The target is a PilZ domain-containing protein from Oceanospirillales.

Target sequence: MGAKKDQGVNPNRRMKERLPIPDLSIRVRQRSIFSLASDWRAAAGVDFNRYGLALQCNMPYKKGNRLYLSFRGPYISLDNVAAQVVSCERSGEGFRVGAVFLYWQEEEQYDVSFDNSLSRIERIYHDQYYSKASA

Starting nanobody, numbered sequentially along the chain: QVQLVETGGGLVQPGGSLRLSCTASGFTVSSYEMTWYRQAPGKQRELVAVIFNRNGRTNYTDSVRGRFTISRDNTKNMVYLQMNSLKPEDTAVYYCNVLGYDSWGQGTQVTVSS

Modelled complex:
């Protein structure tokens, strides 16, 4: 959750641009009462920071749905990151889905381990984007 | 205008203890979620502990849970990290900061070595 009130202090939230994430493989599973392991679906990452992301999916998700995400890429392996859908709109042949990660939404559920892992991914793509100017 | 000065690091044997201090100026620590981060050689800086401003709730990365305690003294505008049962893997430069703030002090070196 980080502080929202930054009177005289400038938290990272104002600099929360999202970065393109080429070569990051993302799988998505929607929460279900009778979910099985085969419910994972591939999705393309559109942009990302440690607080949320946008996905290109071949099916829609309703605002408020809880998703679980797994990330794979060069030096990246992170599983079961909970996120909540905040937007879903048609995009090309599919849907652009915006989601926020749940680890920071509530102080009681603030997960330092996910903060570290997602921040590491963000830094990898931040450095790639600003030092090479190619996606 | 915002400054955070970390002190209290040093060389300590495995199993030992240290208490780090963070003196804040230019803002009131009680108004923000305060943190300790660490950066070991060749690794990225990682969040170690957080103390939330509203109710003083704390949380920790798994590798330090039960051994480290973050606390604050609002009258002195200071934040502390009590580190017990230190291990060689705790060797790092430690930084205090406001959660989400992207400007860093010099930190304080903690070295755990036999």
């Amino acid at each position: 959750m980080g502080a929202k009130k930054d009177q005289g202090v400038n938290p990272n939230r104002r600099m929360k641009e999202r970065l393109p994430i080429p070569d990051l493989s993302i799988r998505v599973r929607q929460r279900s009462i009778f979910s099985l392991a085969s419910d994972w679906r591939a999705a393309a990452g559109v942009d990302f920071n440690r607080y949320g992301l946008a996905l290109q999916c071949n099916m829609p998700y309703k605002k408020g749905n809880r998703l679980y995400l797994s990330f794979r890429g060069p030096y990246i392996s992170l599983d079961n990151v909970a996120a909540q859908v905040v937007s879903c709109e048609r995009s090309g042949e599919g849907f652009r889905v915006g989601a926020v990660f749940l680890y920071w939404q509530e102080e009681e559920q603030y997960d330092v381990s996910f903060d570290n892992s997602l921040s590491r991914i963000e830094r990898i793509y931040h450095d790639q984007y600003y030092s090479k100017a190619s996606a | 205008q915002v400054q955070l000065v970390e002190t209290g690091g040093g060389l300590v044997q495995p199993g030992g203890s240290l208490r780090l201090s963070c003196t804040a100026s230019g803002f009131t620590v009680s108004s923000y979620e305060m943190t300790w981060y660490r950066q070991a050689p060749g690794k990225q800086r990682e969040l170690v502990a957080v103390i939330f401003n509203r109710n003083g709730r704390t949380n920790y990365t798994d590798s330090v849970r039960g051994r480290f305690t973050i606390s604050r003294d609002n009258t002195k505008n200071m934040v502390y990290l009590q580190m017990n049962s230190l291990k060689p893997e705790d060797t790092a430069v430690y930084y205090c900061n406001v959660l989400g703030y992207d400007s860093w002090g010099q930190g304080t070196q903690v070295t755990v070595s036999s």

All structures and binding effects here are computational predictions, not experimental measurements.

## Round 1: Arg57His/Asp102His

With Arg57His/Asp102His, predicted binding is preserved. In CDR2, His57 keeps the packing of Arg57 against target Glu108 and adds a hydrogen bond to its backbone. Position 102 in CDR3 has no stable contact before or after. The pose shifts without a clear gain, so the starting design remains the baseline.

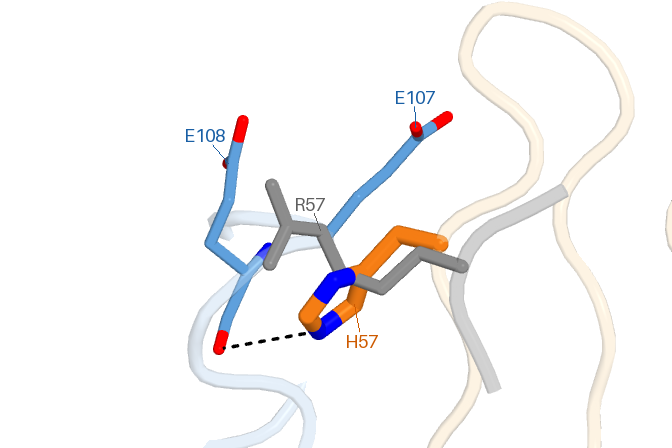
Arg57His with target Glu107 and Glu108; close-ups show the old side chain in gray, the new in orange and target residues in blue. Each close-up shows one of several predicted models, with close polar atoms joined by dashes; the description keeps to bonds found in a majority of the models.

## Round 2: Arg54Tyr

The Arg54Tyr mutant is expected to bind far less avidly than the baseline. Arg54 in CDR2 only grazes target Glu107, yet the mutant cannot be placed reliably on the target. Losing a positive charge near that carboxylate may matter, although so slight a contact hardly explains the drop.

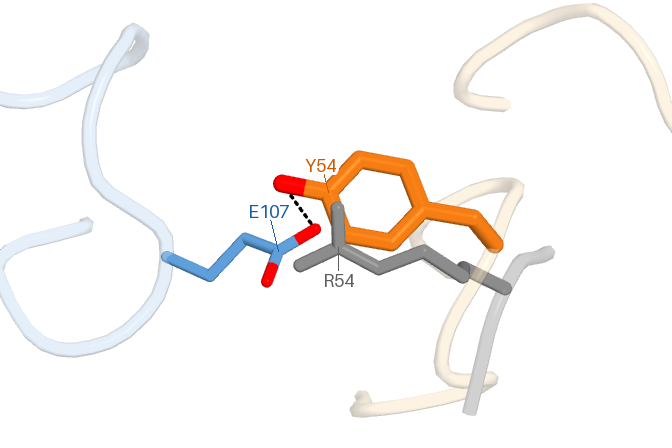
Arg54Tyr beside target Glu107.

## Round 3: Phe52Trp

For Phe52Trp, the computed verdict is a severely impaired binder. Phe52 in CDR2 lies against target Glu107 and Tyr110, and with tryptophan no dependable binding mode emerges. Aromatic character is retained, which suggests that the size or shape of the ring matters.

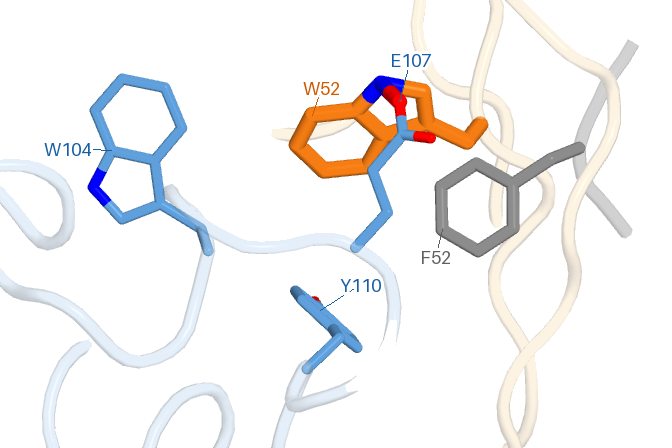
Phe52Trp with target Trp104, Glu107 and Tyr110.

## Round 4: Leu99Lys/Gly100Arg

Leu99Lys/Gly100Arg is predicted to reduce binding sharply. In the baseline CDR3, Leu99 rests on target Tyr110 and Gly100 brushes target Arg50 and Tyr51; the variant's placement is uncertain. Two long cations may be ill suited to an aromatic patch bordered by arginine, but their effects cannot be separated.

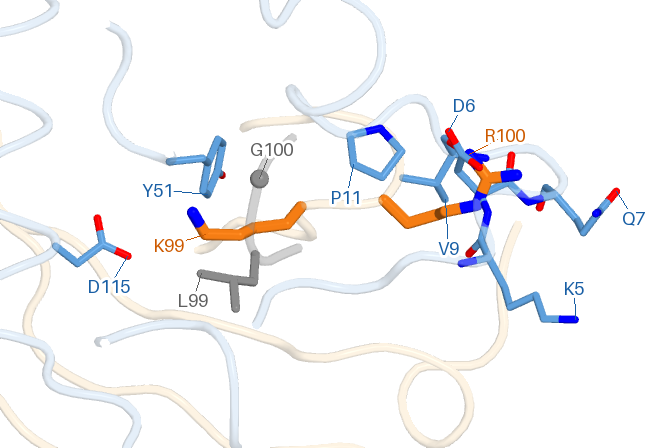
Leu99Lys/Gly100Arg laid onto the baseline pose, with target Lys5, Asp6, Gln7, Val9, Pro11, Tyr51 and Asp115.

## Round 5: Phe52Glu/Gly100Ile

With Phe52Glu/Gly100Ile, modelled binding is greatly diminished, and no credible complex is found. Glutamate would replace the ring that meets target Tyr110 and bring negative charge toward target Glu107. Isoleucine would add branched bulk near target Arg50 and Tyr51. Either could account for the loss.

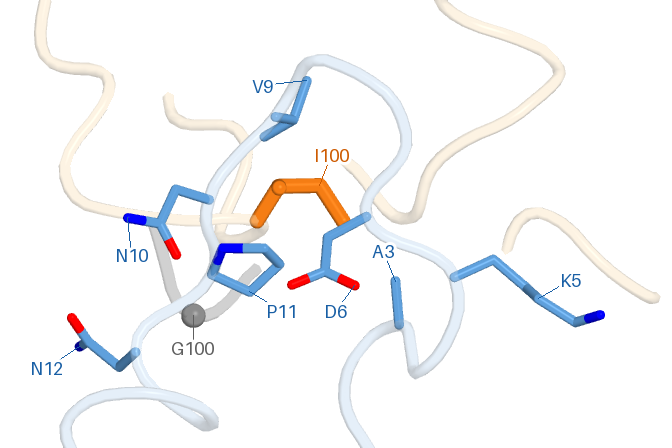
Gly100Ile laid onto the baseline pose, with target Ala3, Lys5, Asp6, Val9, Asn10, Pro11 and Asn12.

## Round 6: Asn53Tyr

The Asn53Tyr mutant is expected to bind much as the baseline does. Asn53 in CDR2 makes marginal contact with target Glu107, while tyrosine, in a shifted pose, finds no lasting partner. The position appears peripheral, and the substitution is not kept.

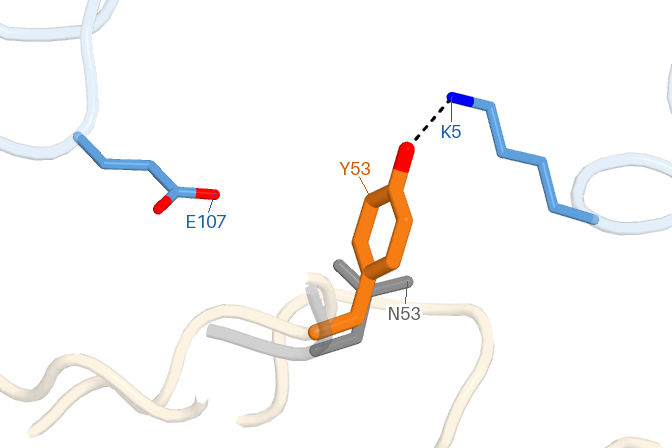
Asn53Tyr with target Lys5 and Glu107.

## Round 7: Asp102Trp

The computed verdict on Asp102Trp is a much poorer binder. Asp102 has no persistent target contact, and the variant has no trustworthy pose, so the contacts leave this result unexplained.

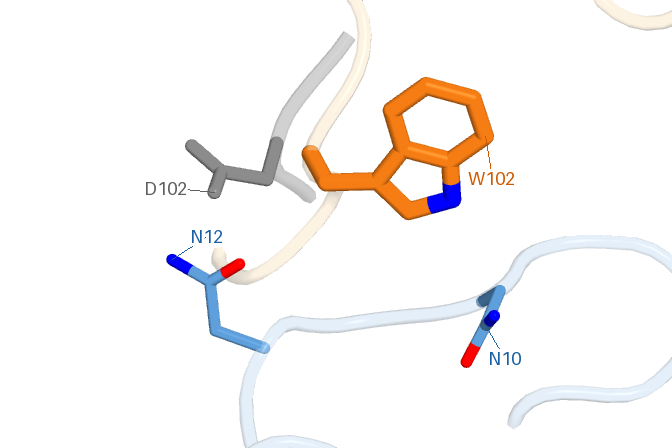
Asp102Trp laid onto the baseline pose, with target Asn10 and Asn12.

## Round 8: Asp102Gly

For Asp102Gly, the prediction is a large reduction in binding. No stable contact is removed, yet the complex again becomes ill defined. Since histidine was tolerated alongside Arg57His, one inference is that CDR3 benefits from a polar side chain of moderate size here.

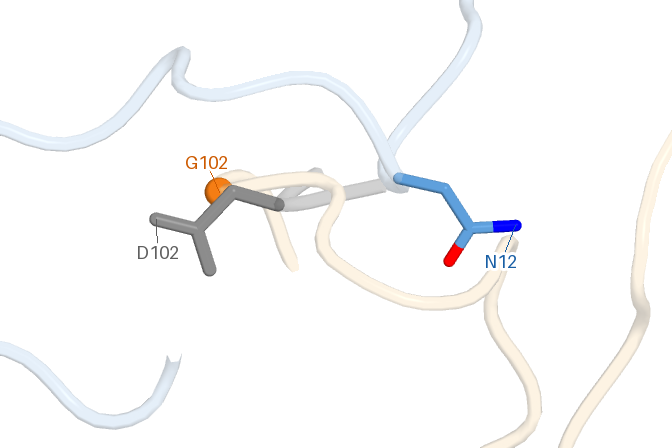
Asp102Gly beside target Asn12.

## Round 9: Gly100Ser

With Gly100Ser, predicted binding falls steeply. The light touch of Gly100 on target Arg50 and Tyr51 gives way to an uncertain placement. Even a small side chain is costly, suggesting that space is tight or that the loop needs a backbone conformation favored by glycine.

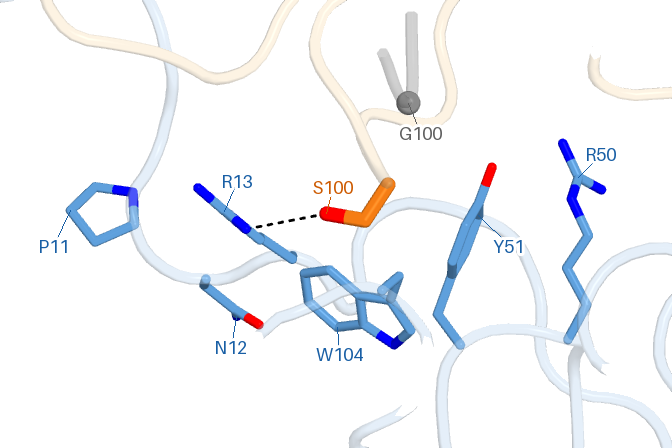
Gly100Ser among target Pro11, Asn12, Arg13, Arg50, Tyr51 and Trp104.

## Round 10: Asp102Glu

The Asp102Glu mutant is expected to bind more avidly than the baseline. Where aspartate has no steady partner, glutamate forms salt bridges with target Lys16 and Arg50, and the pose shifts. The extra methylene probably carries the same charge within reach of this basic pair. The variant becomes the baseline.

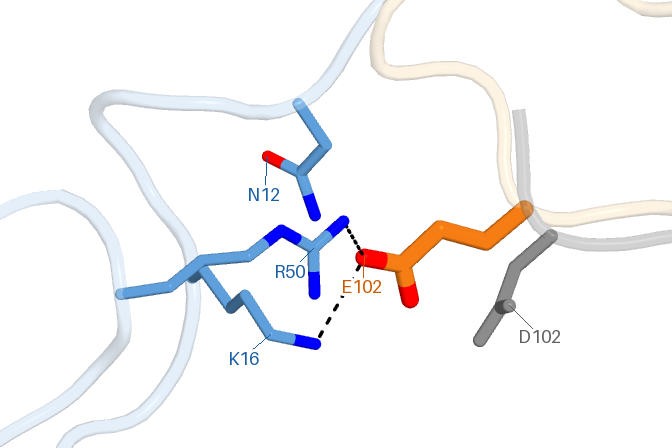
Asp102Glu with target Asn12, Lys16 and Arg50.

## Round 11: Glu33Asp/Asn59Gln

For Glu33Asp/Asn59Gln, the computed verdict is an improved binder. In CDR2, Asn59 hydrogen-bonds to the backbone of target Tyr110; the longer Gln59 bonds to the backbones of both Tyr110 and Val112 and packs against them. In CDR1, Glu33 sits near the like charge of target Glu107, while the shorter Asp33 grazes target Lys4.

Elsewhere, binder Val50 settles against target Tyr110, and binder Arg57 loses its packing with target Glu108. Better reach at 59 and reduced repulsion at 33 are both plausible, but neither substitution is tested alone. Both enter the baseline.

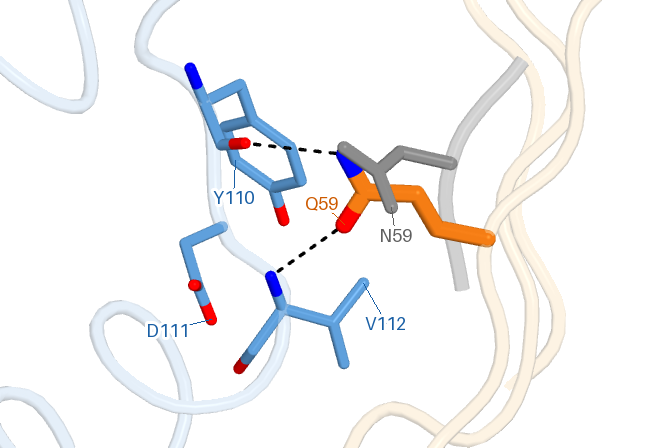
Asn59Gln with target Tyr110, Asp111 and Val112.

## Round 12: Arg57Gln/Gly100Leu

Arg57Gln/Gly100Leu is predicted to reduce binding greatly. In the baseline, Arg57 skims target Glu107, and Gly100 lightly meets target Arg13, Arg50, Tyr51 and Trp104; the variant cannot be positioned with confidence. The loss agrees with the other replacements of Gly100, although removing the charge at 57 may contribute.

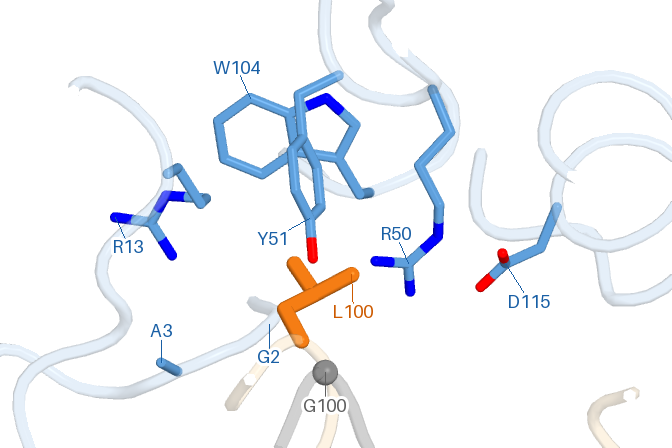
Gly100Leu among target Gly2, Ala3, Arg13, Arg50, Tyr51, Trp104 and Asp115.

## Round 13: Leu99Trp

With Leu99Trp, modelled binding is enhanced. Leu99 lies against target Trp104 and Tyr110 and makes a backbone hydrogen bond to target Arg13. Tryptophan keeps these contacts, extends its packing to target Arg13 and Tyr51, and hydrogen-bonds to target Tyr110 and Asp115.

The indole, a broad ring with an NH donor, seems well matched to an aromatic site with polar edges. Packing also appears between binder Tyr32 and target Asp6, and between binder Glu102 and target Lys16. This variant is the new baseline.

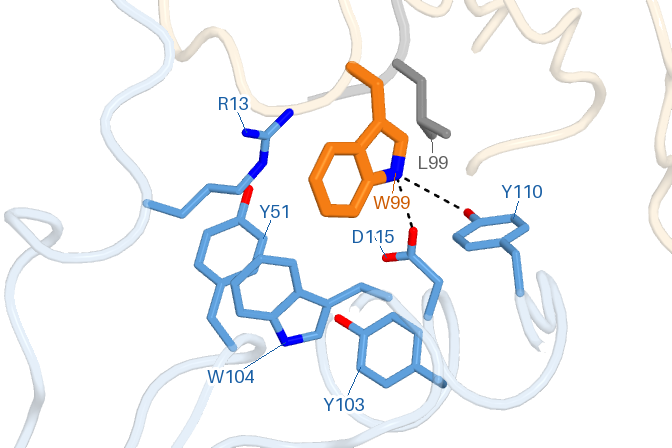
Leu99Trp among target Arg13, Tyr51, Tyr103, Trp104, Tyr110 and Asp115.

## Round 14: Ser31Ala

The Ser31Ala mutant is expected to bind about as well as the baseline. Ser31 in CDR1 rests against target Lys4, which alanine scarcely reaches. The hydrogen bonds linking binder Arg57 to target Glu107 and binder Trp99 to target Arg13 also disappear, apparently at little cost. Serine is retained.

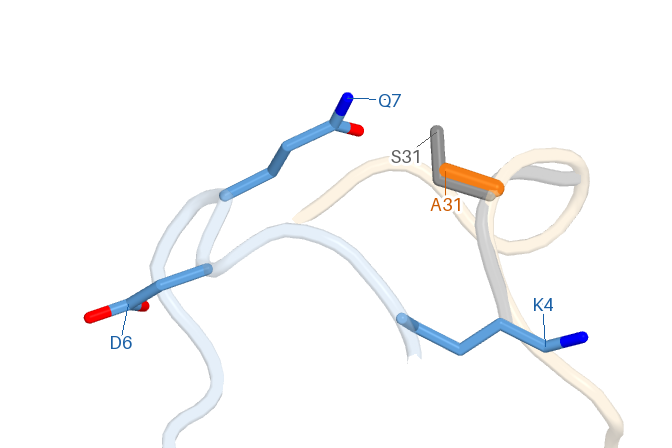
Ser31Ala with target Lys4, Asp6 and Gln7.

## Round 15: Phe27Ser/Asn53Arg

The computed verdict on Phe27Ser/Asn53Arg is a roughly equivalent binder. In CDR1, serine gives up the packing of Phe27 against target Asp6 and Val9. Arg53 brushes target Met1 and Lys5, where asparagine has no stable contact.

Binder Val2 and Tyr32 lose their packing with target Val9 and Asp6, respectively, and binder Trp99 loses its backbone bond to target Arg13. These contacts may contribute little, unless Arg53 compensates. The baseline stands.

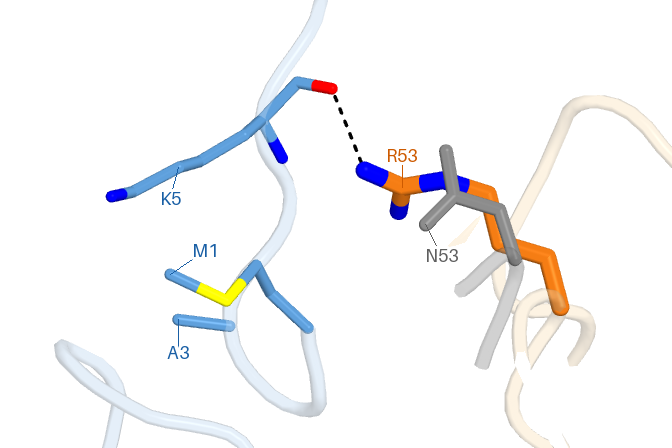
Asn53Arg with target Met1, Ala3 and Lys5.

## The resulting design

The best design is that of round 13, carrying Glu33Asp/Asn59Gln/Leu99Trp/Asp102Glu. It is predicted to bind far better than the starting nanobody, with moderate confidence in the modelled interface.

Final sequence: QVQLVETGGGLVQPGGSLRLSCTASGFTVSSYDMTWYRQAPGKQRELVAVIFNRNGRTQYTDSVRGRFTISRDNTKNMVYLQMNSLKPEDTAVYYCNVWGYESWGQGTQVTVSS

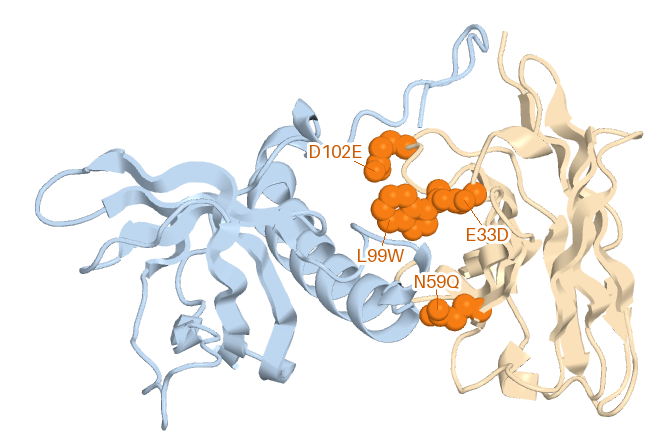
The final complex, with the target in pale blue, the binder in pale orange and the side chains that differ from the start as orange spheres.

## What the target asks of a binder

The predictions favor a CDR3 with tryptophan at 99, against target Arg13, Tyr51, Trp104 and Tyr110, glycine at 100, and glutamate at 102, long enough to reach target Lys16 and Arg50. In CDR2 they favor phenylalanine at 52, also against target Tyr110. Glutamine at 59 binds the neighboring target backbone, but is supported only together with binder Asp33, which still lies near the like charge of target Glu107. Framework Gln44 and Leu47 meet the target's helical region from Val112 to Arg123, though neither is varied.

The changes to avoid, by these predictions, are side chains at 100, tryptophan or glycine at 102, tryptophan at 52 and tyrosine at 54. Lysine at 99 and glutamate at 52 are suspect, but appear only alongside replacements of Gly100. Binder positions 27, 31 and 53 seem tolerant. Overall, the models favor aromatic packing around target Tyr110 and polar side chains with the length to meet their partners.